Designing a nanobody against an AAA+ ATPase domain

An exposed phenylalanine on one of the target's helices is the most distinctive residue of this site. The target is an AAA+ ATPase domain-containing protein, possibly just one domain of it, and the binder is a 116-residue nanobody. All structures here are computed, and every verdict on binding comes from a prediction rather than a measurement.

Target sequence: MRSDKIVSMPGATQAPQQTTGVCEDHGQFSQKLTVIFGKEFRTTCPECQRIHAEEEKTRSQAHEAALAQLHMAQKLGAALIPKRFAGKTFAGYIADTAEQQKALKTCIRYAAEFKQIAAAGRCLLLLGKPGTGKTHLSVAVANEIMAKSSDTAVYRTIGSVLQAIRATYDHTSDQSESQILSSLISPSLLILDEIGVSKEKPSDFELTTLFAIINGRYEELRPTVIVSNLDAKALASAIGERCADRLREGGVIVIPFEWESQRGKEGF

Starting nanobody: EVQLVESGGGQVETGGSLRLSCQASGSTSSIGMTAWFRQRPGKEREFVATIWIGSGLTTYGSSVKGRFTISRDNAKSTVYLQMNSLKPEDTAVYYCYAVSKRSDSWGQGTQVTVSS

Predicted structure:
């Protein structure tokens, strides 16, 4: 005697059926009923589904916006941009002349095309008279880049860099030399401001430190923005030929700032 | 205050090798960066190599990269410059340079001569 092990399983899966559901909030709706292995599966109110999908989309968009704001705040905290410049935008730059408009448009393009700029390691030099908006535009570039991508930016004056590095040679410093150098080499963009502010010949420590930073960034295709009151010829002397060569490679962009100071142009 | 004394210079044929030493004395615990510079005949002093003591970062002049290696022996307060594949253009006086929190120091220099 042998029992057969093949058992027919009627009703395992049936074609969907149309029926009528009732939603407490939206009334009657066309409902699909599917039976799988004797279990009934019913579609729910389509209006409730649409409302819940809209609510979930709104929550997801709000969550993504909150994360973006947090990431931007973290980048701004690390950027070291002075408070007096922290909110500078391209829209806030007053460009009354053709030369000012050209400088503004070049900086806007630099930030907008930063992916291609960084692929070439292309540096930006903002050179010329004080009070002409060089620092404003440099910070506007950094803020735009950070707002539109995962890229980071750091702002330092050369004097503050040298002082911070020398301070690490004190046993009481809470930062290491490695941390300071890494903070200058690793950002997607570095702004070095006040290059050549001293009228004296740069020290060998200044020149060696500049080369370590600029060359380290050059090797990693990380662009540097130089802000200086010097012209291009005087800048090469102030930073040394090694640094000047590194900045030129990749197609450096130089913007001259040769107009009168904007500091006295306050609104009515 | 920091004093620096270079040694290991001399004469060598093209393609040869030398190792320069820079011995530091005085307040050596505060030294954060050491570098080699050189002055070729009729030329201005030029950068050769740097070592940053804390980070270990090294940088090289383009004319010496791949041929020269800067290194440090912490126990001896000594920085070395290993010079390989030497060329007549490497003929120069080589100077050691060190930076501490409060001061910069230079050595007196050591002559390197590379003959054809």
């Amino acid at each position: 005697m042998r029992s057969d092990k093949i058992v027919s399983m009627p009703g395992a899966t049936q074609a969907p059926q149309q029926t009528t559901g009732v939603c407490e909030d939206h009334g009657q709706f066309s409902q699909k009923l599917t039976v799988i292995f004797g279990k009934e599966f019913r579609t729910t109110c389509p209006e409730c589904q649409r409302i819940h999908a809209e609510e979930e989309k709104t929550r997801s968009q709000a969550h993504e916006a909150a994360l973006a704001q947090l990431h931007m705040a973290q980048k701004l905290g690390a950027a070291l941009i002075p408070k007096r410049f922290a909110g500078k935008t391209f829209a806030g730059y007053i460009a009354d002349t053709a030369e000012q408009q050209k400088a503004l448009k070049t900086c806007i393009r630099y930030a907008a095309e930063f992916k291609q700029i960084a692929a070439a390691g292309r540096c930006l030099l903002l050179l010329g008279k004080p009070g002409t908006g060089k620092t404003h535009l440099s910070v506007a570039v950094a803020n735009e880049i950070m707002a539109k991508s995962s890229d980071t930016a750091v702002y330092r004056t050369i004097g503050s860099v040298l002082q911070a590095i020398r301070a690490t040679y004190d046993h009481t410093s809470d930062q290491s030399e490695s941390q300071i150098l890494s903070s200058l080499i690793s950002p997607s963009l570095l702004i070095l401001d006040e290059i050549g502010v001293s009228k004296e010949k740069p020290s060998d420590f200044e020149l060696t430190t500049l080369f370590a930073i600029i060359n380290g960034r050059y090797e990693e295709l990380r662009p540097t923005v130089i802000v200086s009151n010097l012209d291009a010829k005087a800048l090469a002397s102030a930073i040394g030929e090694r640094c000047a060569d590194r900045l030129r490679e990749g197609g450096v962009i130089v913007i001259p700032f040769e107009w009168e100071s904007q500091r006295g142009k306050e609104g009515f | 205050e920091v004093q620096l004394v270079e040694s290991g210079g001399g004469q060598v044929e093209t393609g040869g090798s030398l190792r320069l030493s820079c011995q530091a004395s005085g307040s050596t615990s505060s030294i954060g960066m050491t570098a080699w510079f050189r002055q070729r005949p009729g030329k201005e002093r030029e950068f050769v190599a740097t070592i940053w003591i804390g980070s270990g970062l090294t940088t090289y002049g383009s004319s010496v990269k791949g041929r020269f290696t800067i290194s440090r022996d912490n126990a001896k307060s000594t920085v070395y410059l290993q010079m390989n594949s030497l060329k007549p253009e490497d003929t120069a006086v080589y100077y050691c340079y060190a930076v501490s929190k409060r001061s910069d120091s230079w050595g007196q220099g050591t002559q390197v001569t590379v003959s054809s």

Numbering runs sequentially along each chain, not by an antibody scheme. The phenylalanine is target Phe205, part of a mostly helical surface that includes Tyr169, Leu181, Thr208, Phe211 and Ala212, along with the charged Arg166, Asp170, Glu177, Asp204 and Glu219. The nanobody meets it with all three CDR loops and several framework residues. Each mutant is made from, and compared with, the current lead, the best design so far. Mutations always refer to the binder.

1. The predicted effect of p.Gly32Asn is that binding gets much weaker. Gly32, in CDR1, only grazes target Tyr169 and Glu177, yet with asparagine there the complex cannot be modelled reliably. Glycine needs little room and allows unusual backbone angles, so the larger residue may crowd the interface or distort the loop. The starting design remains the lead.

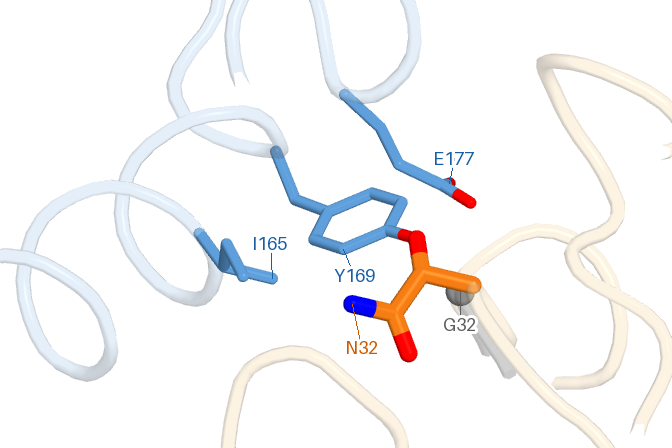
Position 32 in p.Gly32Asn, with the old residue in gray, the new in orange, and target Ile165, Tyr169 and Glu177 in blue. These views use one predicted model apiece and draw its polar contacts as dashes; the discussion ignores those that don't recur across predictions.

2. Mutant p.Ile53Val behaves, in prediction, much like the current lead. Either side chain at this CDR2 position just brushes target Glu177. The methylene group removed apparently contributes little, and the lead keeps isoleucine.

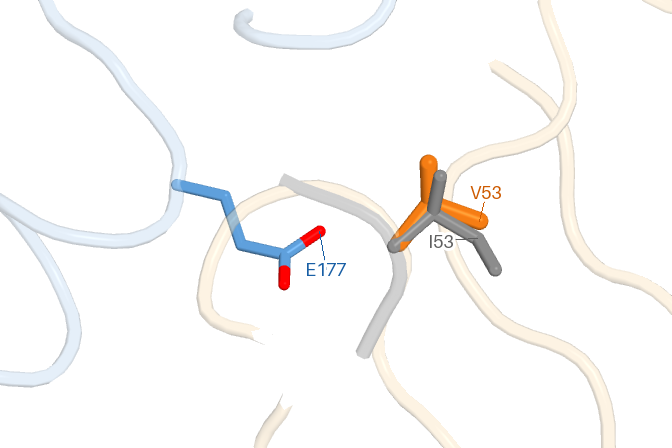
The p.Ile53Val mutation beside target Glu177.

3. In this binder, p.Val99Trp is predicted to reduce binding sharply. Val99, in CDR3, nestles against the rings of target Tyr169 and Phe205, whereas the tryptophan mutant finds no dependable placement. Although tryptophan often suits aromatic partners, its double ring is probably too big for this space. Valine stays.

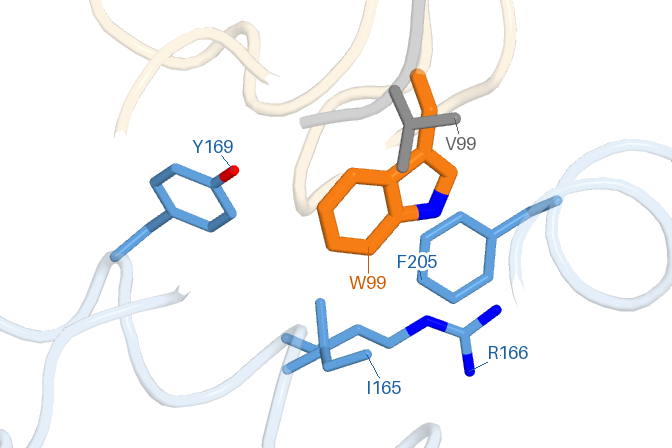
The p.Val99Trp mutation among target Ile165, Arg166, Tyr169 and Phe205.

4. Next is the mutant carrying p.Ser100Val and p.Lys101Arg. Predicted verdict: a greatly improved binder. In CDR3, Ser100 makes a backbone hydrogen bond to target Arg166, which Val100 only skims in this model. Lys101 contacts Arg166 and forms a salt bridge with target Asp170, while Arg101 simply rests against Asp170. These local changes do not explain the gain. Elsewhere, new backbone hydrogen bonds join binder Met33 to target Tyr169 and binder Ile53 to target Glu177, so the nanobody may settle better as a whole. Neither mutation can be credited alone, and both enter the new lead.

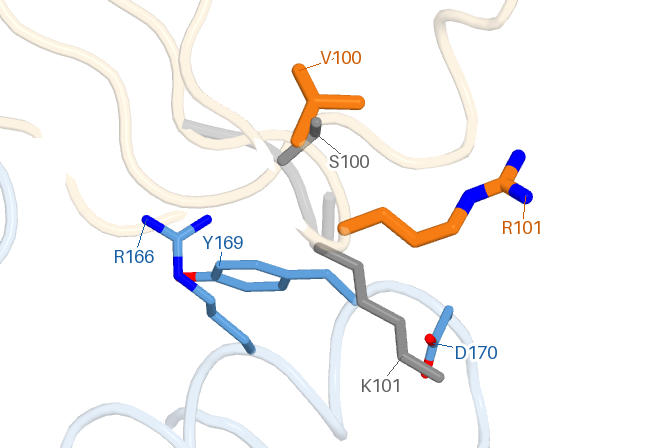
The p.Ser100Val and p.Lys101Arg mutations with target Arg166, Tyr169 and Asp170.

5. Combining p.Gly32Asn with p.Ser55Ala is predicted to make binding much weaker. In the current lead, Gly32 lies lightly against target Tyr169 and Glu177, and Ser55 of CDR2 touches target Ser178. The mutant yields no trustworthy complex. Since p.Gly32Asn alone does the same to the starting design, it could account for the result, and the alanine's effect remains unknown. Neither is kept.

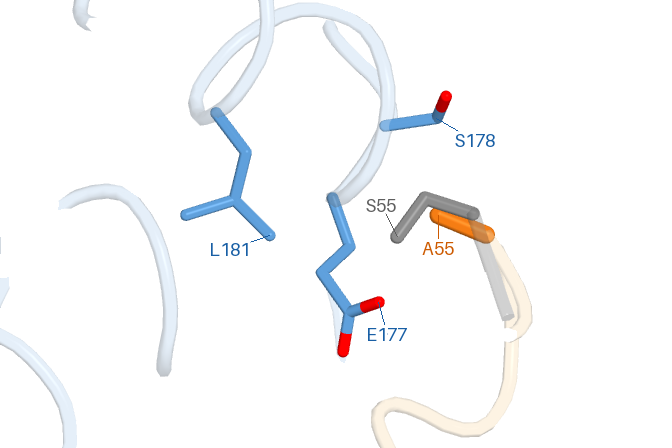
The p.Ser55Ala mutation near target Glu177, Ser178 and Leu181, with the mutant laid onto the earlier design's pose.

6. Mutant p.Arg101Gln is modelled as a compromised binder. Glutamine retains arginine's contact with target Asp170 and even adds a hydrogen bond to it, while framework Phe37 loses touch with target Thr208. A plausible reading is that a positive charge near the aspartate is worth more than a neutral hydrogen bond. Arg101 stays.

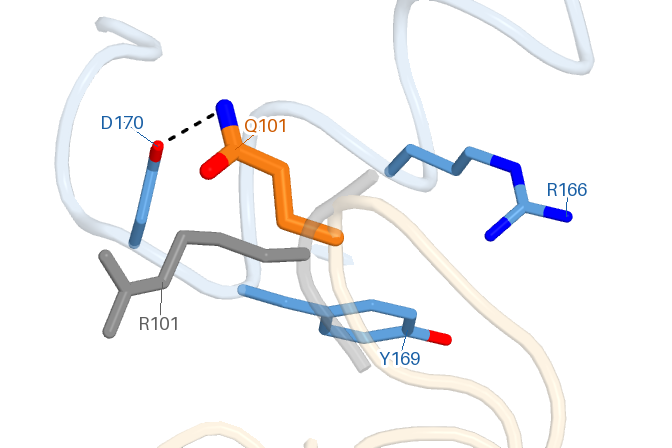
The p.Arg101Gln mutation with target Arg166, Tyr169 and Asp170.

7. In this binder, p.Trp52Phe is expected to boost binding. Trp52, in CDR2, spans target Ile165, Glu177, Leu181, Phe205, Thr209 and Ala212. Phenylalanine gives up Ile165 and Phe205 but holds the rest. Its neighbours adjust: binder Met33 reaches target Thr208, binder Ser55 hydrogen-bonds to Glu177, and binder Thr59 meets target Asn215. In exchange, binder Phe37, Ile53 and Val99 lose their links to target Thr208, Glu177 and Arg166, respectively. The smaller ring may let CDR2 sit more comfortably while still covering hydrophobic surface. This mutant becomes the lead.

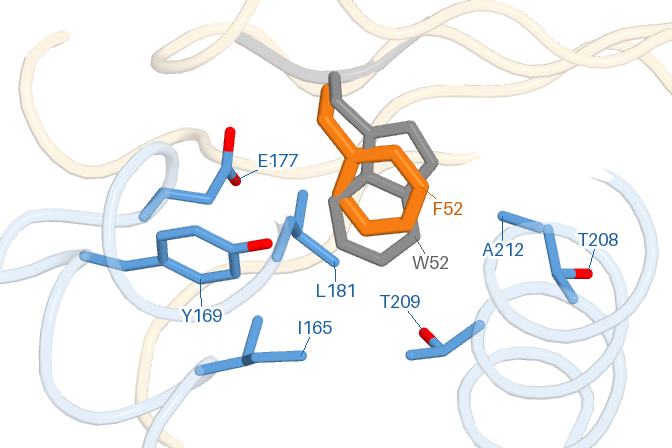
The p.Trp52Phe mutation among target Ile165, Tyr169, Glu177, Leu181, Thr208, Thr209 and Ala212.

8. Next is the p.Ser103Asp mutant. Predicted verdict: a roughly equivalent binder. Serine at this CDR3 position makes only glancing contact with target Arg166, and so does aspartate. Opposite charges might be expected to pair, but no salt bridge appears. The lead is unchanged.

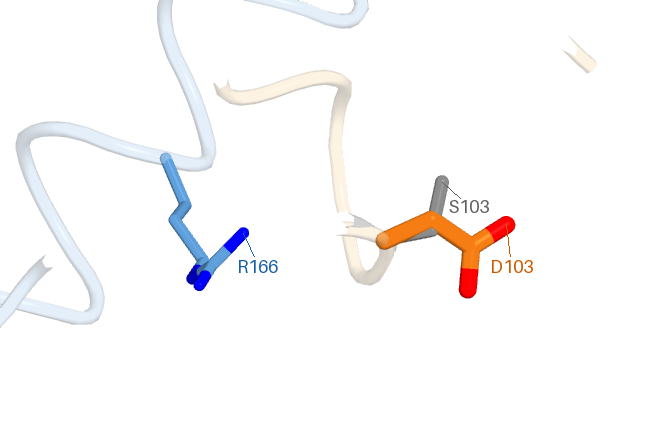
The p.Ser103Asp mutation beside target Arg166.

9. The expected effect of p.Ser103Gly is that binding gets neither stronger nor weaker. Glycine replaces serine's faint contact with a backbone hydrogen bond to target Arg166. Added flexibility may offset that bond, or this position may simply matter little, which would also fit the aspartate result. Ser103 is retained.

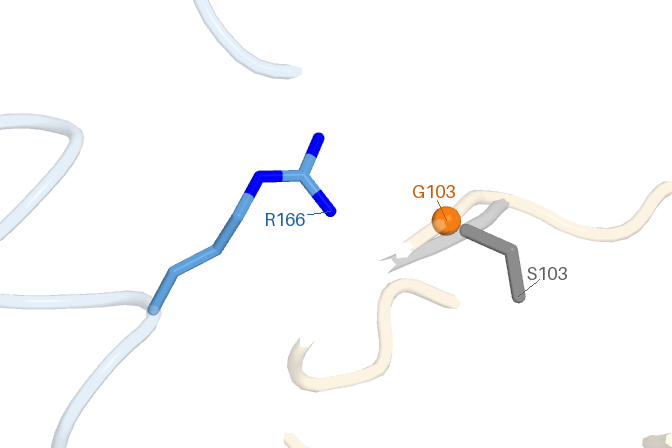
The p.Ser103Gly mutation beside target Arg166.

10. Mutant p.Met33Phe behaves, in prediction, as a severely compromised binder. Met33, in CDR1, lies against target Phe205 and Thr208. Phenylalanine keeps both and adds target Tyr169, while binder Thr59 parts from target Asn215. The contacts alone do not explain so large a drop. Perhaps a rigid ring strains a space to which flexible methionine can adapt. Methionine stays.

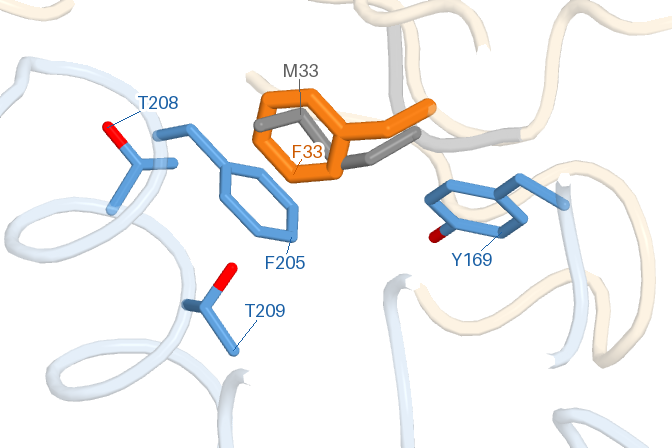
The p.Met33Phe mutation among target Tyr169, Phe205, Thr208 and Thr209.

11. In this binder, p.Arg102Lys does not appreciably alter predicted binding. Both residues sit in CDR3 at the fringe of the interface, scarcely reaching target Arg166. The swap preserves the charge and disturbs no firm contact, and the lead keeps arginine.

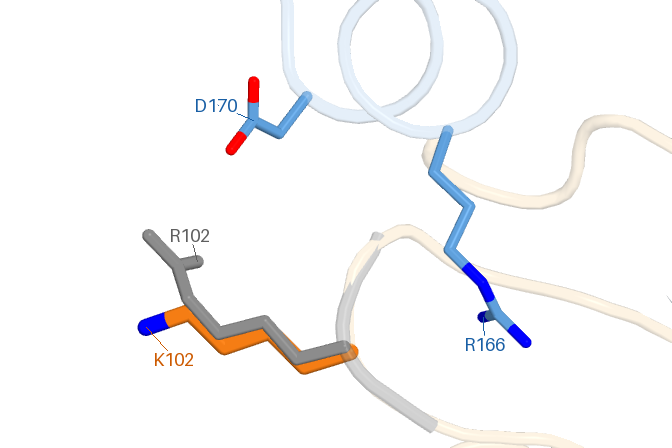
The p.Arg102Lys mutation with target Arg166 and Asp170.

12. Next is the p.Ser55Val mutant. Predicted verdict: an impaired binder. Ser55 hydrogen-bonds to target Glu177 through both backbone and side chain, and touches target Ser178. Valine, which has no hydroxyl, keeps only the Ser178 contact. Binder Ile53 gains contact with target Tyr169 and a backbone bond to Glu177, and binder Val99 reaches target Arg166. However, binder Phe47, Phe52 and Thr59 lose target Thr208, Thr209 and Asn215, respectively. The serine's bonds probably help hold CDR2 in place, and it is retained.

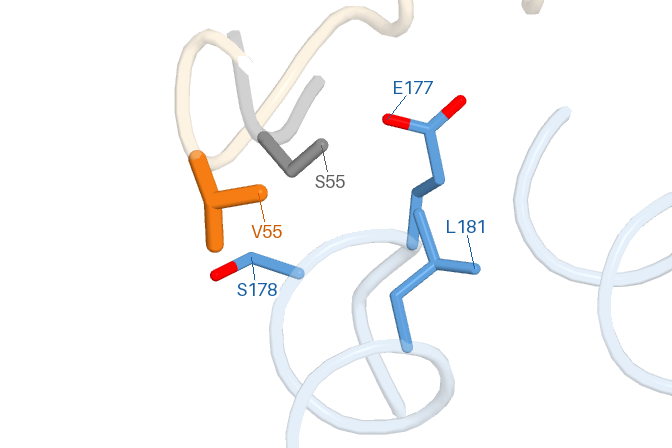
The p.Ser55Val mutation near target Glu177, Ser178 and Leu181.

13. The computed effect of p.Tyr97Ser is that binding gets far weaker. Tyr97, at the base of CDR3, leans on target Asp204 and hydrogen-bonds to the backbone of target Phe205. Serine makes no lasting contact with the target, and binder Thr59 and Arg101 also lose target Asn215 and Ala167, respectively. Serine has a hydroxyl too, but evidently lacks the reach and bulk that the ring provides. Tyrosine stays.

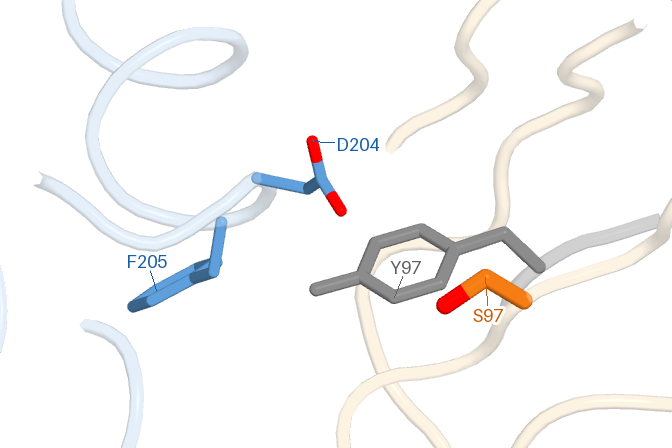
The p.Tyr97Ser mutation with target Asp204 and Phe205.

14. The mutant with p.Phe52Leu and p.Val100Lys is modelled as a much poorer binder. In the current lead, Phe52 covers target Glu177, Leu181, Thr209 and Ala212, and Val100 now shows a backbone hydrogen bond to target Arg166. After the mutations, no credible complex emerges. Leucine may fill the ring's space poorly, or lysine may be repelled by Arg166, but this pair cannot separate the two possibilities. Neither is kept.

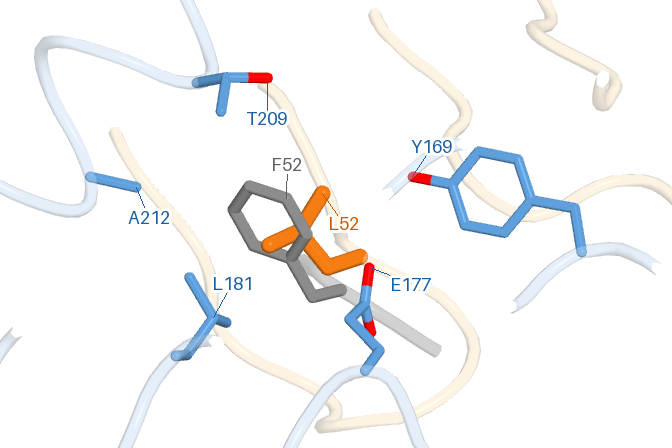
The p.Phe52Leu mutation among target Tyr169, Glu177, Leu181, Thr209 and Ala212.

The best design overall is mutant 7, which carries p.Trp52Phe, p.Ser100Val and p.Lys101Arg. It is predicted to bind far better than the starting nanobody, with a confidently modelled interface. In its final model, Arg101 does form a salt bridge with target Asp170, a reminder that individual contacts vary between models.

Final nanobody: EVQLVESGGGQVETGGSLRLSCQASGSTSSIGMTAWFRQRPGKEREFVATIFIGSGLTTYGSSVKGRFTISRDNAKSTVYLQMNSLKPEDTAVYYCYAVVRRSDSWGQGTQVTVSS

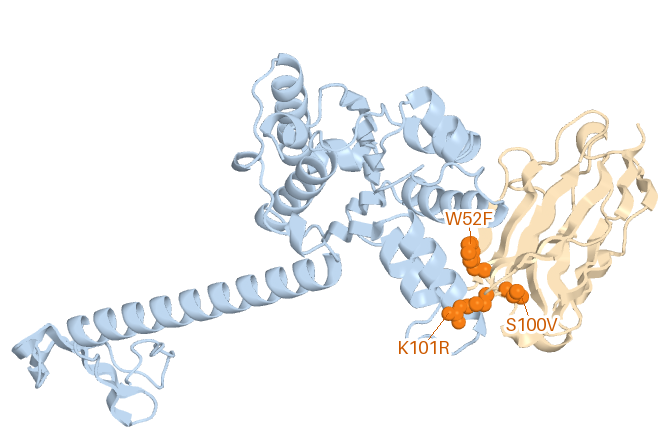
The whole final complex, with the target in pale blue, the binder in pale orange, and side chains that differ from the start as orange spheres.

What does this target want from a binder? Around target Phe205, the predictions favor a fitted surface: flexible Met33, compact Val99, and Tyr97 reaching the target backbone. Over target Leu181, Thr209 and Ala212, they prefer phenylalanine to tryptophan at binder position 52, with a hydrogen-bonding Ser55 facing target Glu177. Near target Arg166 and Asp170, they favor Val100 and Arg101 as a pair, with the positive charge at 101 preserved.

Further modelled support, never tested by mutation, comes from binder Phe37 and Trp106 against target Asp204, binder Phe47 and Thr59 against target Phe211, and salt bridges from binder Lys65 to target Glu219 and binder Asp104 to target Arg166. Binder positions 53, 102 and 103 tolerate the changes tried without predicted gain. The predictions argue against replacing Gly32 with asparagine, putting bulky rings at 33 or 99, shortening Tyr97, neutralizing Arg101, or exchanging Ser55 for valine.